# Shaping a nanobody against a YmaF family protein

The starting design is a nanobody (VHH) that rests against the strands and loops of a YmaF family protein, using its framework as well as its three CDR loops.

Target: MSMLHTHRFSFLTNRAKNHRHRMSGFTTYKADVPGHRHVFFGSTTLSLDHVHFFTNVTGPPVRVRGGEHFHRMRGRTSFILGHSHAYNGRSQLDRDLPTIR

Starting nanobody: QVQLVESGGRLVQTGGSLRLSCAASGDTSKIDVVGWFRQAPGKEREFVAAIDWDNGITYYADSVAGRFTISRDNAKNTVALQMNSLKPEDTAIYYCAAAEILSSGRLPQYWGQGTQVTVSS

Folding the sequences together gives this model.
């Protein structure tokens, strides 16, 4: 049985057209093997009466003291109403959510 | 290389159901995730649902959660999307897509040609 983990994320996009959105959710589940990555997707919070969609893959694990890790989450949202938002955030640590098998 | 072929798109009425199928062929040994995206006229392609090729865990966009079910038939190398309680806003071309997330390049790397779903009021 493999132990599978996920990461919570919640961060703001960069500003575009004088506003930002929050990106929040959980990544896909993966085993904690060297070089693993997670897929993430969703829609942003509502801002100025619209949302954007996002679908991307995280960077590889960034290890911290104690053996836990996070992943960088970088990209752009969908293009809606004449703009998109860049984002450059990170996931929360794997220890913040229970594993599954 | 992986090739994906969708089928099952058609016209249905609001509240109806429809099952889409995606057949994968070629070297599927490195696929991590297979899923469905959709594109309505004049809109960007959006994520709908995905299934992890190995562990079978499923993921859904909020707009379809509880109404759509993605599944995989390993024996037939196919992925299906069961769509229930269809709404006019579900009208779109539905694309099957596959990703090898440990490979370089833009994800997903493989796309089908799409199948049209139209939900009438």

All structures and outcomes here come from computation, not from experiment. Numbering runs sequentially along each chain rather than by an antibody scheme, and residues belong to the binder unless marked as the target's.

D32 in CDR1 and D52 in CDR2 form salt bridges with target K30. Also in CDR2, N55 meets target L4, I57 lies against target Y29, and Y59 covers target T28 and F41 while hydrogen bonding to the backbone of target Y29. In CDR3, I101 touches target R37 and L107 touches target V57. The framework sets F37 against target T55, E44 against target S78 and F79, E46 against target F53, and F47 against target F41.

Each design is built on the best one so far, called the reference, and compared with it.

## The loops near target K30 and T55

Would D52Y+I57F+I101L make the binder better? Probably not; it looks far worse. The edits remove a charge paired with target K30 and reshape the side chains facing target Y29 and R37. No reliable pose emerges to show which matters, and the starting design remains the reference.

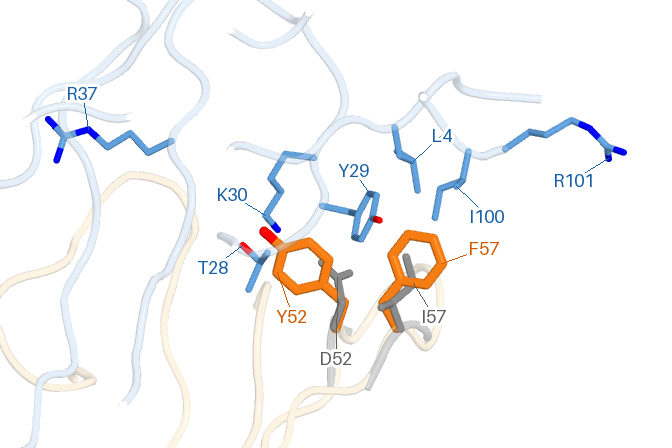
D52Y and I57F laid onto the earlier pose near target Y29 and K30, with old side chains gray, new ones orange and target residues blue. The close-ups each come from a single predicted structure, whose polar contacts are dashed; the description keeps to bonds found in a majority of the models.

Does D32E+A99F sacrifice predicted binding strength? No, predicted strength improves greatly. E32 keeps the salt bridge to target K30 on a longer side chain. A99 has no steady partner, whereas F99 reaches target T55, whose methyl group can suit an aromatic face. The pose shifts: V33 meets target V39, Y59 settles against target Y29, E44 trades target S78 and F79 for target I80, and E46 leaves target F53. Longer reach may help at either position, and both edits enter the new reference.

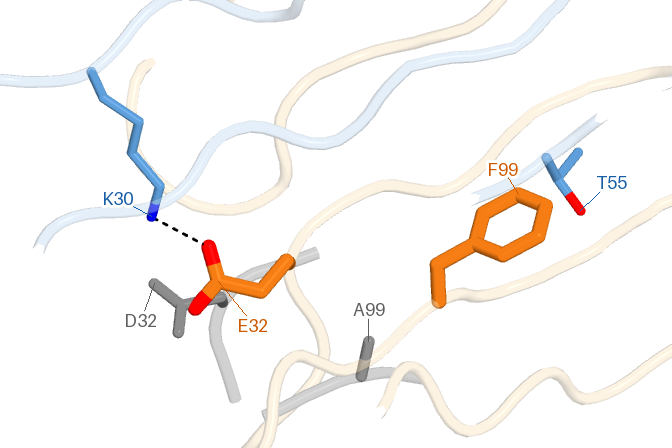
D32E and A99F with target K30 and T55.

Is predicted binding lower or higher after I101Y+Q109H? Much lower. I101 now lies against target V39 and V57, while tyrosine meets target R37 and V57. H109 keeps the hydrogen bond to target T55 and adds packing there, and F47 gains target G42. These contacts do not explain so large a drop.

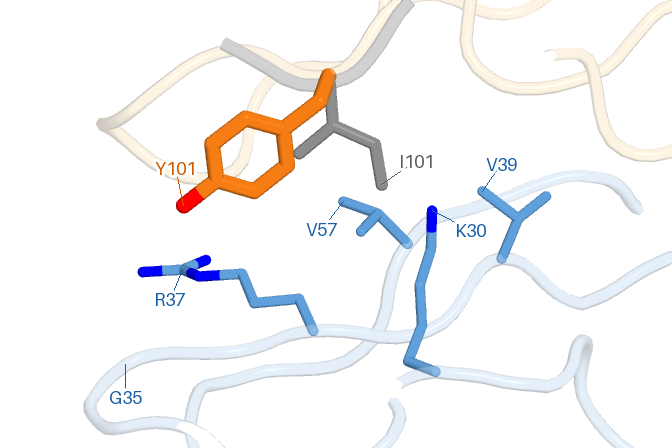
I101Y with target R37, V39 and V57.

## CDR2 and the patch around target F41

Would V33P+N55D+Y59T improve the binder? Probably not; it looks far worse, and its placement is uncertain. Proline constrains the backbone beside target V39, aspartate brings charge toward nonpolar target L4, and threonine removes the ring that spans target T28, Y29 and F41. Any of these could be costly.

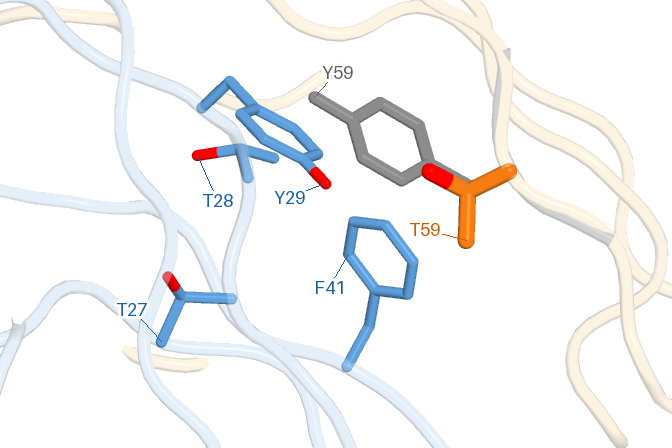
Y59T laid onto the earlier pose near target T28, Y29 and F41.

Does A50L+Y59M+F99S sacrifice modelled binding strength? Yes, the predicted loss is large. In the reference, A50 and Y59 both touch target F41, and F99 covers target T55. Leucine may crowd the patch while the other edits strip away aromatic surface, but there is no dependable pose to check this against.

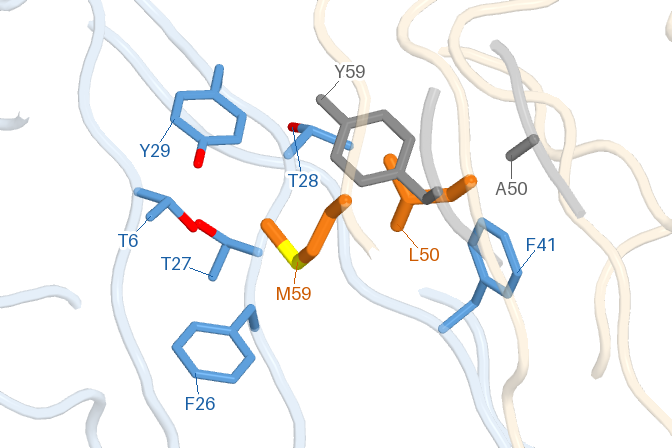
Y59M and A50L with target T28, Y29 and F41.

Is computed binding weaker or stronger after I57W+Y59F+I101W? Far weaker, with no settled pose. Bulky tryptophans replace I57, beside target Y29 and I100, and I101, beside target V39 and V57. Phenylalanine also lacks the hydroxyl that Y59 can offer the target backbone. Crowding and a lost hydrogen bond are both plausible causes.

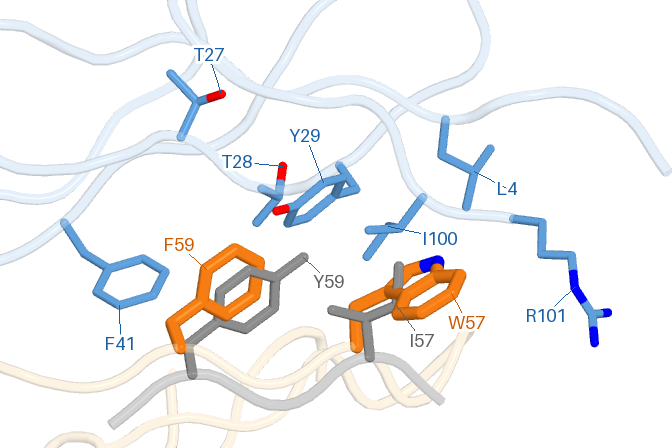
Y59F and I57W with target Y29, F41 and I100.

Would F99S+I101Y+R106F make a better binder? Probably not; it looks far worse and cannot be placed reliably. The ring against target T55 disappears, while new rings replace I101 and R106, the latter only grazing target V57. Aromatic surface apparently cannot just be moved along CDR3.

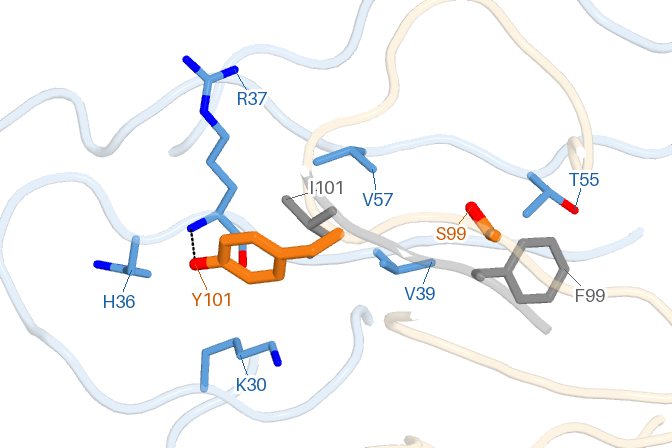
I101Y and F99S with target V39, T55 and V57.

Does E32D+Y59N cost predicted binding strength? Yes, predicted strength falls. The shorter D32 loses target K30. N59 leaves target T28 and Y29, hydrogen bonding instead to the backbone of target S24 and F41. In the shifted pose, N55 loses target L4 and I57 loses target I100, so the new bonds seem not to repay the losses.

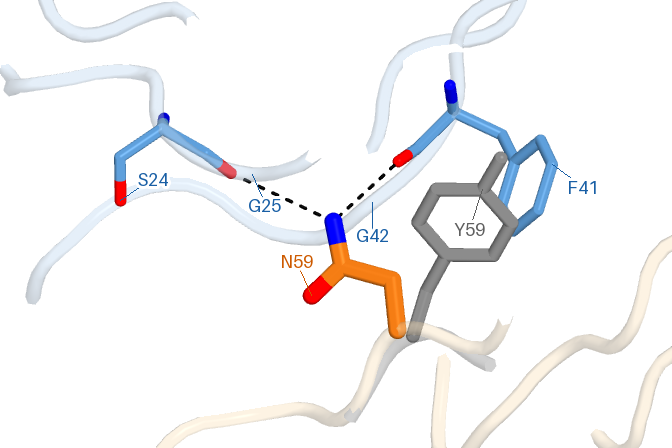
Y59N near target S24, F41 and G42, with the old binder laid onto the new pose.

Is expected binding lower or higher after I57L+Y59P+F99Y? Much lower. Proline removes the ring and hydroxyl of Y59, leucine changes the branching beside target Y29 and I100, and tyrosine adds a hydroxyl to the ring facing target T55. Without a trustworthy pose, the cause stays open.

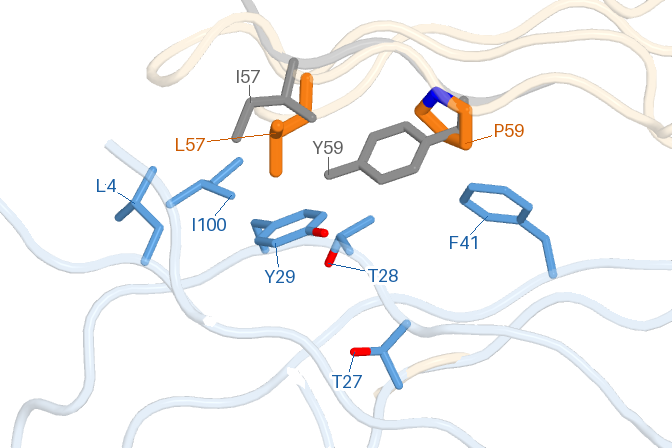
Y59P and I57L laid onto the earlier pose near target Y29, F41 and I100.

## Across the CDR2 and CDR3 contacts

Would S104T make the binder better? Probably not; it looks unchanged. Serine and threonine both merely brush target R37, so the extra methyl group presumably has little to rest against. The reference still carries only D32E+A99F.

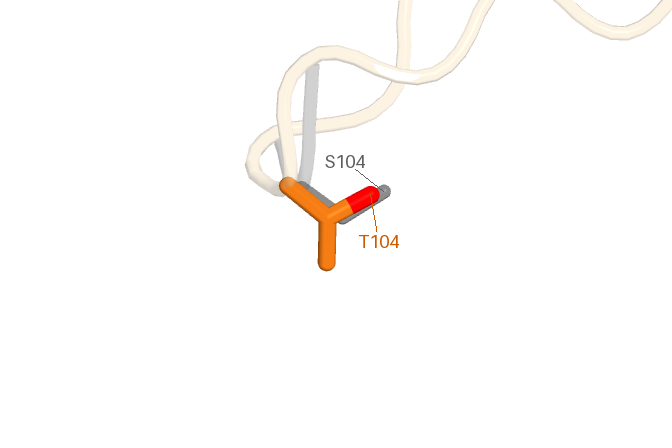
S104T, with no target residue near enough to draw.

Does E32Q+I57W sacrifice predicted binding strength? Yes, a great deal. Neutral Q32 gives up the salt bridge and hardly reaches target K30, while W57 keeps isoleucine's partners, target Y29 and I100. D52 takes over the salt bridge and N55 hydrogen bonds to the backbone of target Y29, without rescuing the design. Either the lost charge or the added bulk could be responsible.

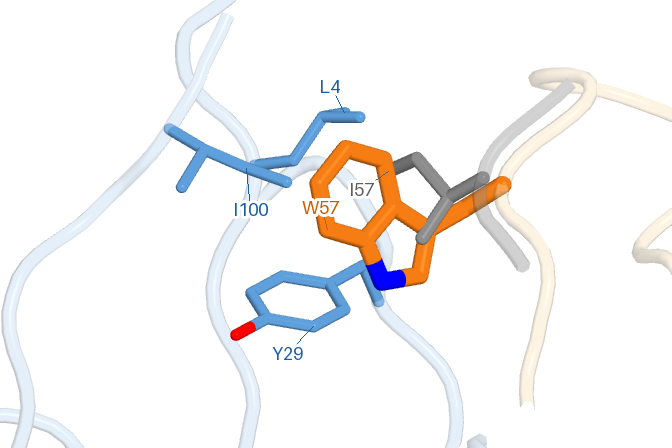
I57W with target L4, Y29 and I100.

Is modelled binding lower or higher after N55V+Y59F+G105E? Far lower, and the pose is unresolved. Valine alters the contact with target L4, position 59 loses its hydroxyl, and glutamate replaces a glycine that skims target R37 and V57. An acid near arginine can be favorable, but this loop may need glycine's flexibility.

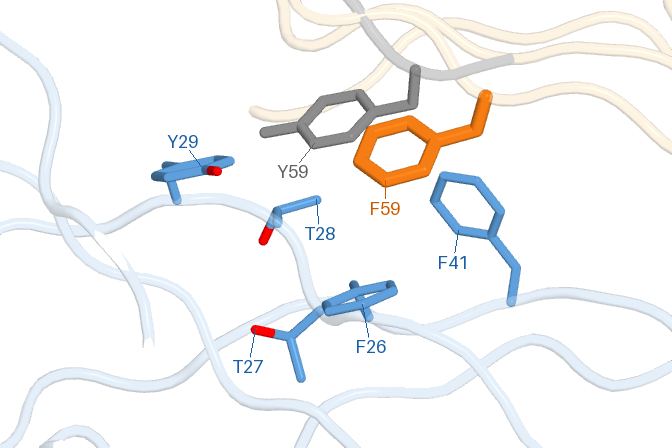
Y59F with target T27, T28, Y29 and F41.

Would A50K+L107V improve the binder? Probably not; it looks far worse, with no convincing placement. Lysine puts a long, charged side chain where alanine meets target F41, and burying an unpaired charge is usually expensive. Valine may also fall short of target N56 and V57, which L107 reaches.

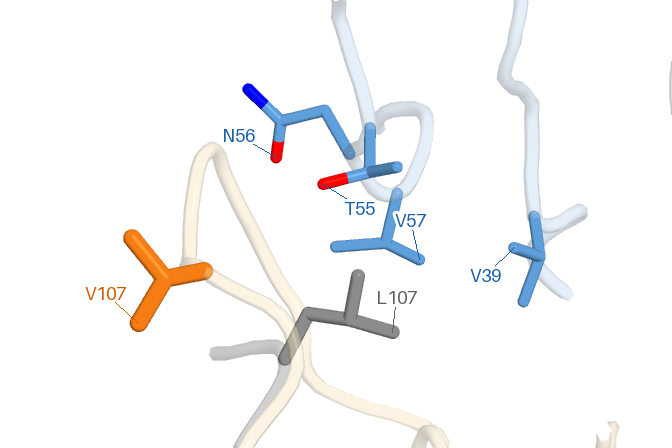
L107V laid onto the earlier pose near target V39, N56 and V57.

Does Y59F+I101V+G105P give up computed binding strength? Yes, by a wide margin. F59 stays on target T28 and F41 but loses the hydrogen bond to target Y29. V101 leaves target V57 and only grazes target V39, while P105, like the glycine, makes little contact. The thinner contacts could explain the drop, as could a stiffer loop.

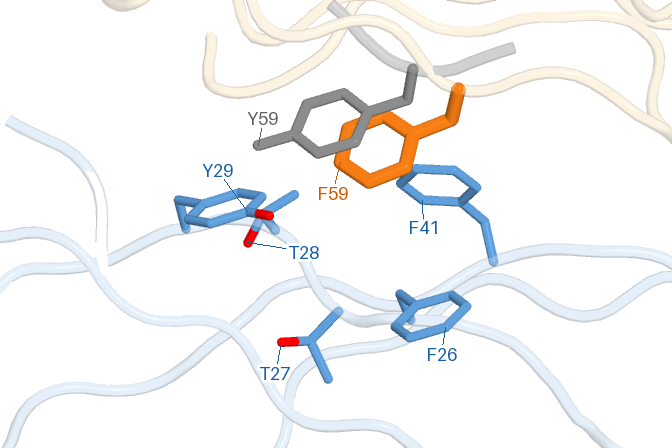
Y59F beside target T27, T28 and F41.

Is predicted binding weaker or stronger after N55S+Y59D+I101L? Weaker. L101 preserves the packing against target V39 and V57, but D59 retains only target F41 and loses the backbone hydrogen bond. The pose shifts, and S55 meets target Y29 instead of target L4. A short acid seems a poor substitute for tyrosine here, though its effect is not isolated.

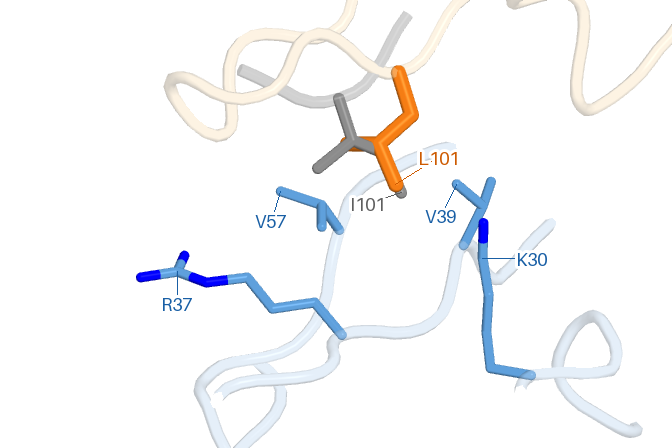
I101L with target R37, V39 and V57.

Would I57V+Y59F+I101Q make the binder better? Probably not; it looks far worse. V57 no longer reaches target I100, F59 loses both packing and hydrogen bonding with target Y29, and polar Q101 leaves target V39 and V57. L107 also loses target V57, which suggests that both loops loosen.

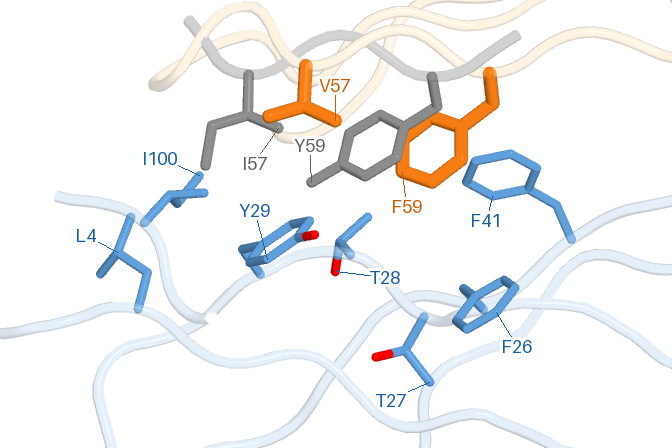
Y59F and I57V with target Y29, F41 and I100.

## The rim of the interface

Does P108Y sacrifice predicted binding strength? No, predicted strength improves, and the edit joins the reference. Neither side chain touches the target steadily. Meanwhile I101 loses target V39 and Q109 loses its hydrogen bond to target T55, so the contacts do not explain the gain. Removing proline may let CDR3 take a more suitable shape.

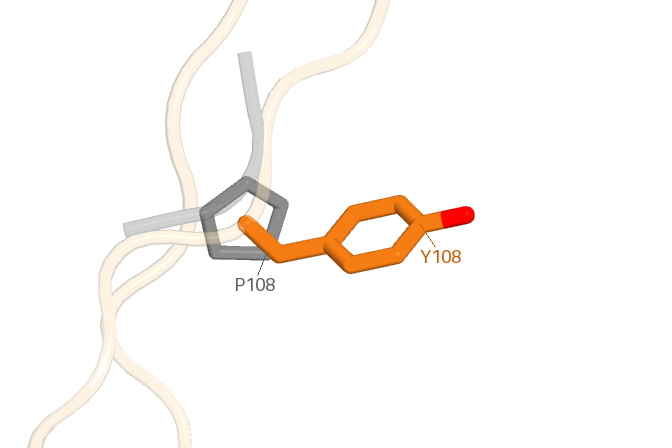
P108Y, with no target residue close enough to show.

Is expected binding lower or higher after N55S+S104G? Neither; it is essentially the same, and the reference stands. The shorter S55 only brushes target L4, suggesting that asparagine's packing there is worth little. Position 104 has no steady partner before or after.

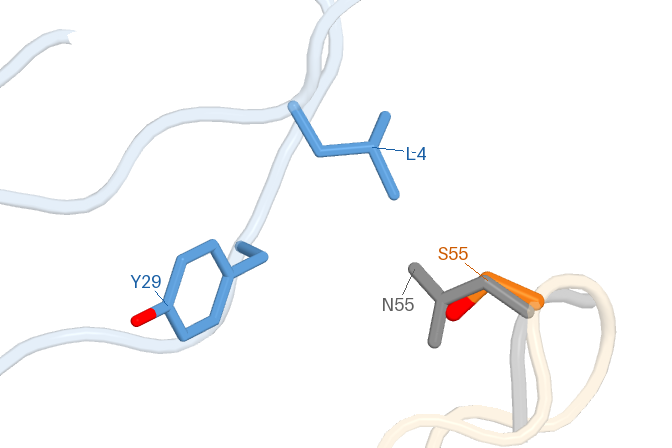
N55S with target L4 and Y29.

Would V34M+I101A+S104G make the binder better? Probably, yes, and this design becomes the reference. Position 34 still has no steady contact, A101 gives up isoleucine's packing against target R37 and V57, and G104 just grazes target R37. Elsewhere, E32 gains target V39, V33 gains target F41 and E44 gains target H50. N55 leaves target L4, and Y59 loses target T28 and its bond to target Y29. The edits may help by letting the nanobody settle differently, but none can be credited alone.

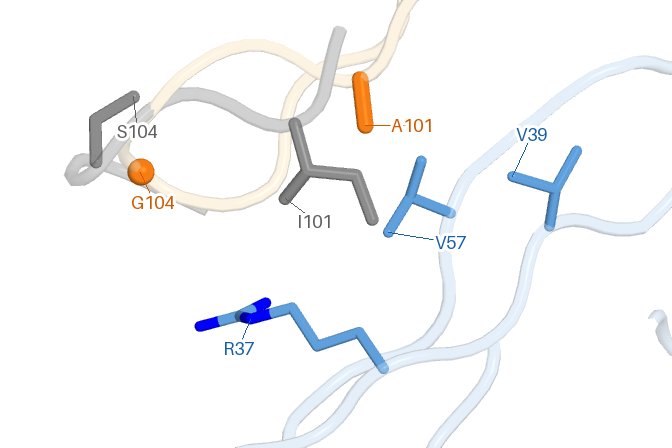
I101A and S104G with target R37, V39 and V57.

## The whole interface

The best design carries D32E+V34M+A99F+I101A+S104G+P108Y. It is predicted to be far better than the start, and its interface is modelled with confidence.

Final nanobody: QVQLVESGGRLVQTGGSLRLSCAASGDTSKIEVMGWFRQAPGKEREFVAAIDWDNGITYYADSVAGRFTISRDNAKNTVALQMNSLKPEDTAIYYCAAFEALSGGRLYQYWGQGTQVTVSS

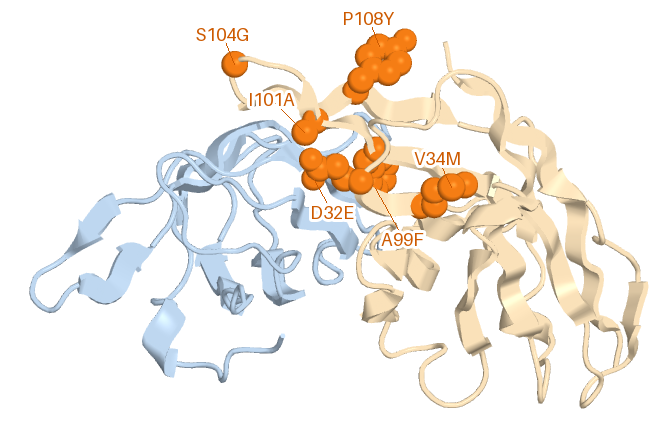
The whole final complex, with the target pale blue, the binder pale orange and side chains that differ from the start as orange spheres.

The predictions favor a nonpolar cover over target F41, made of aromatic F47, Y59 and F99 and compact V33 and A50. Beside it, F99 and aliphatic L107 meet target T55, V33 and L107 meet target V39, and I57 fits against target Y29 and I100. The framework also contributes, with F37, R45 and W111 around target F53, and E44 against target H50, V51 and I80.

Among polar contacts, they favor glutamate at 32 for target K30 and tyrosine at 59, which now hydrogen bonds to the backbone of target T27. Q109 again bonds to target T55. Every design that replaces Y59 fares worse, even with phenylalanine, although each also carries other edits.

With the same caution about combined edits, the predictions argue against shortening or neutralizing E32, enlarging A50, replacing F99 or putting large rings at 57 or 101. They tolerate small side chains at 104 and serine at 55. Overall, they favor preserving the aromatic core and the salt bridge while varying positions with little direct contact, such as 108.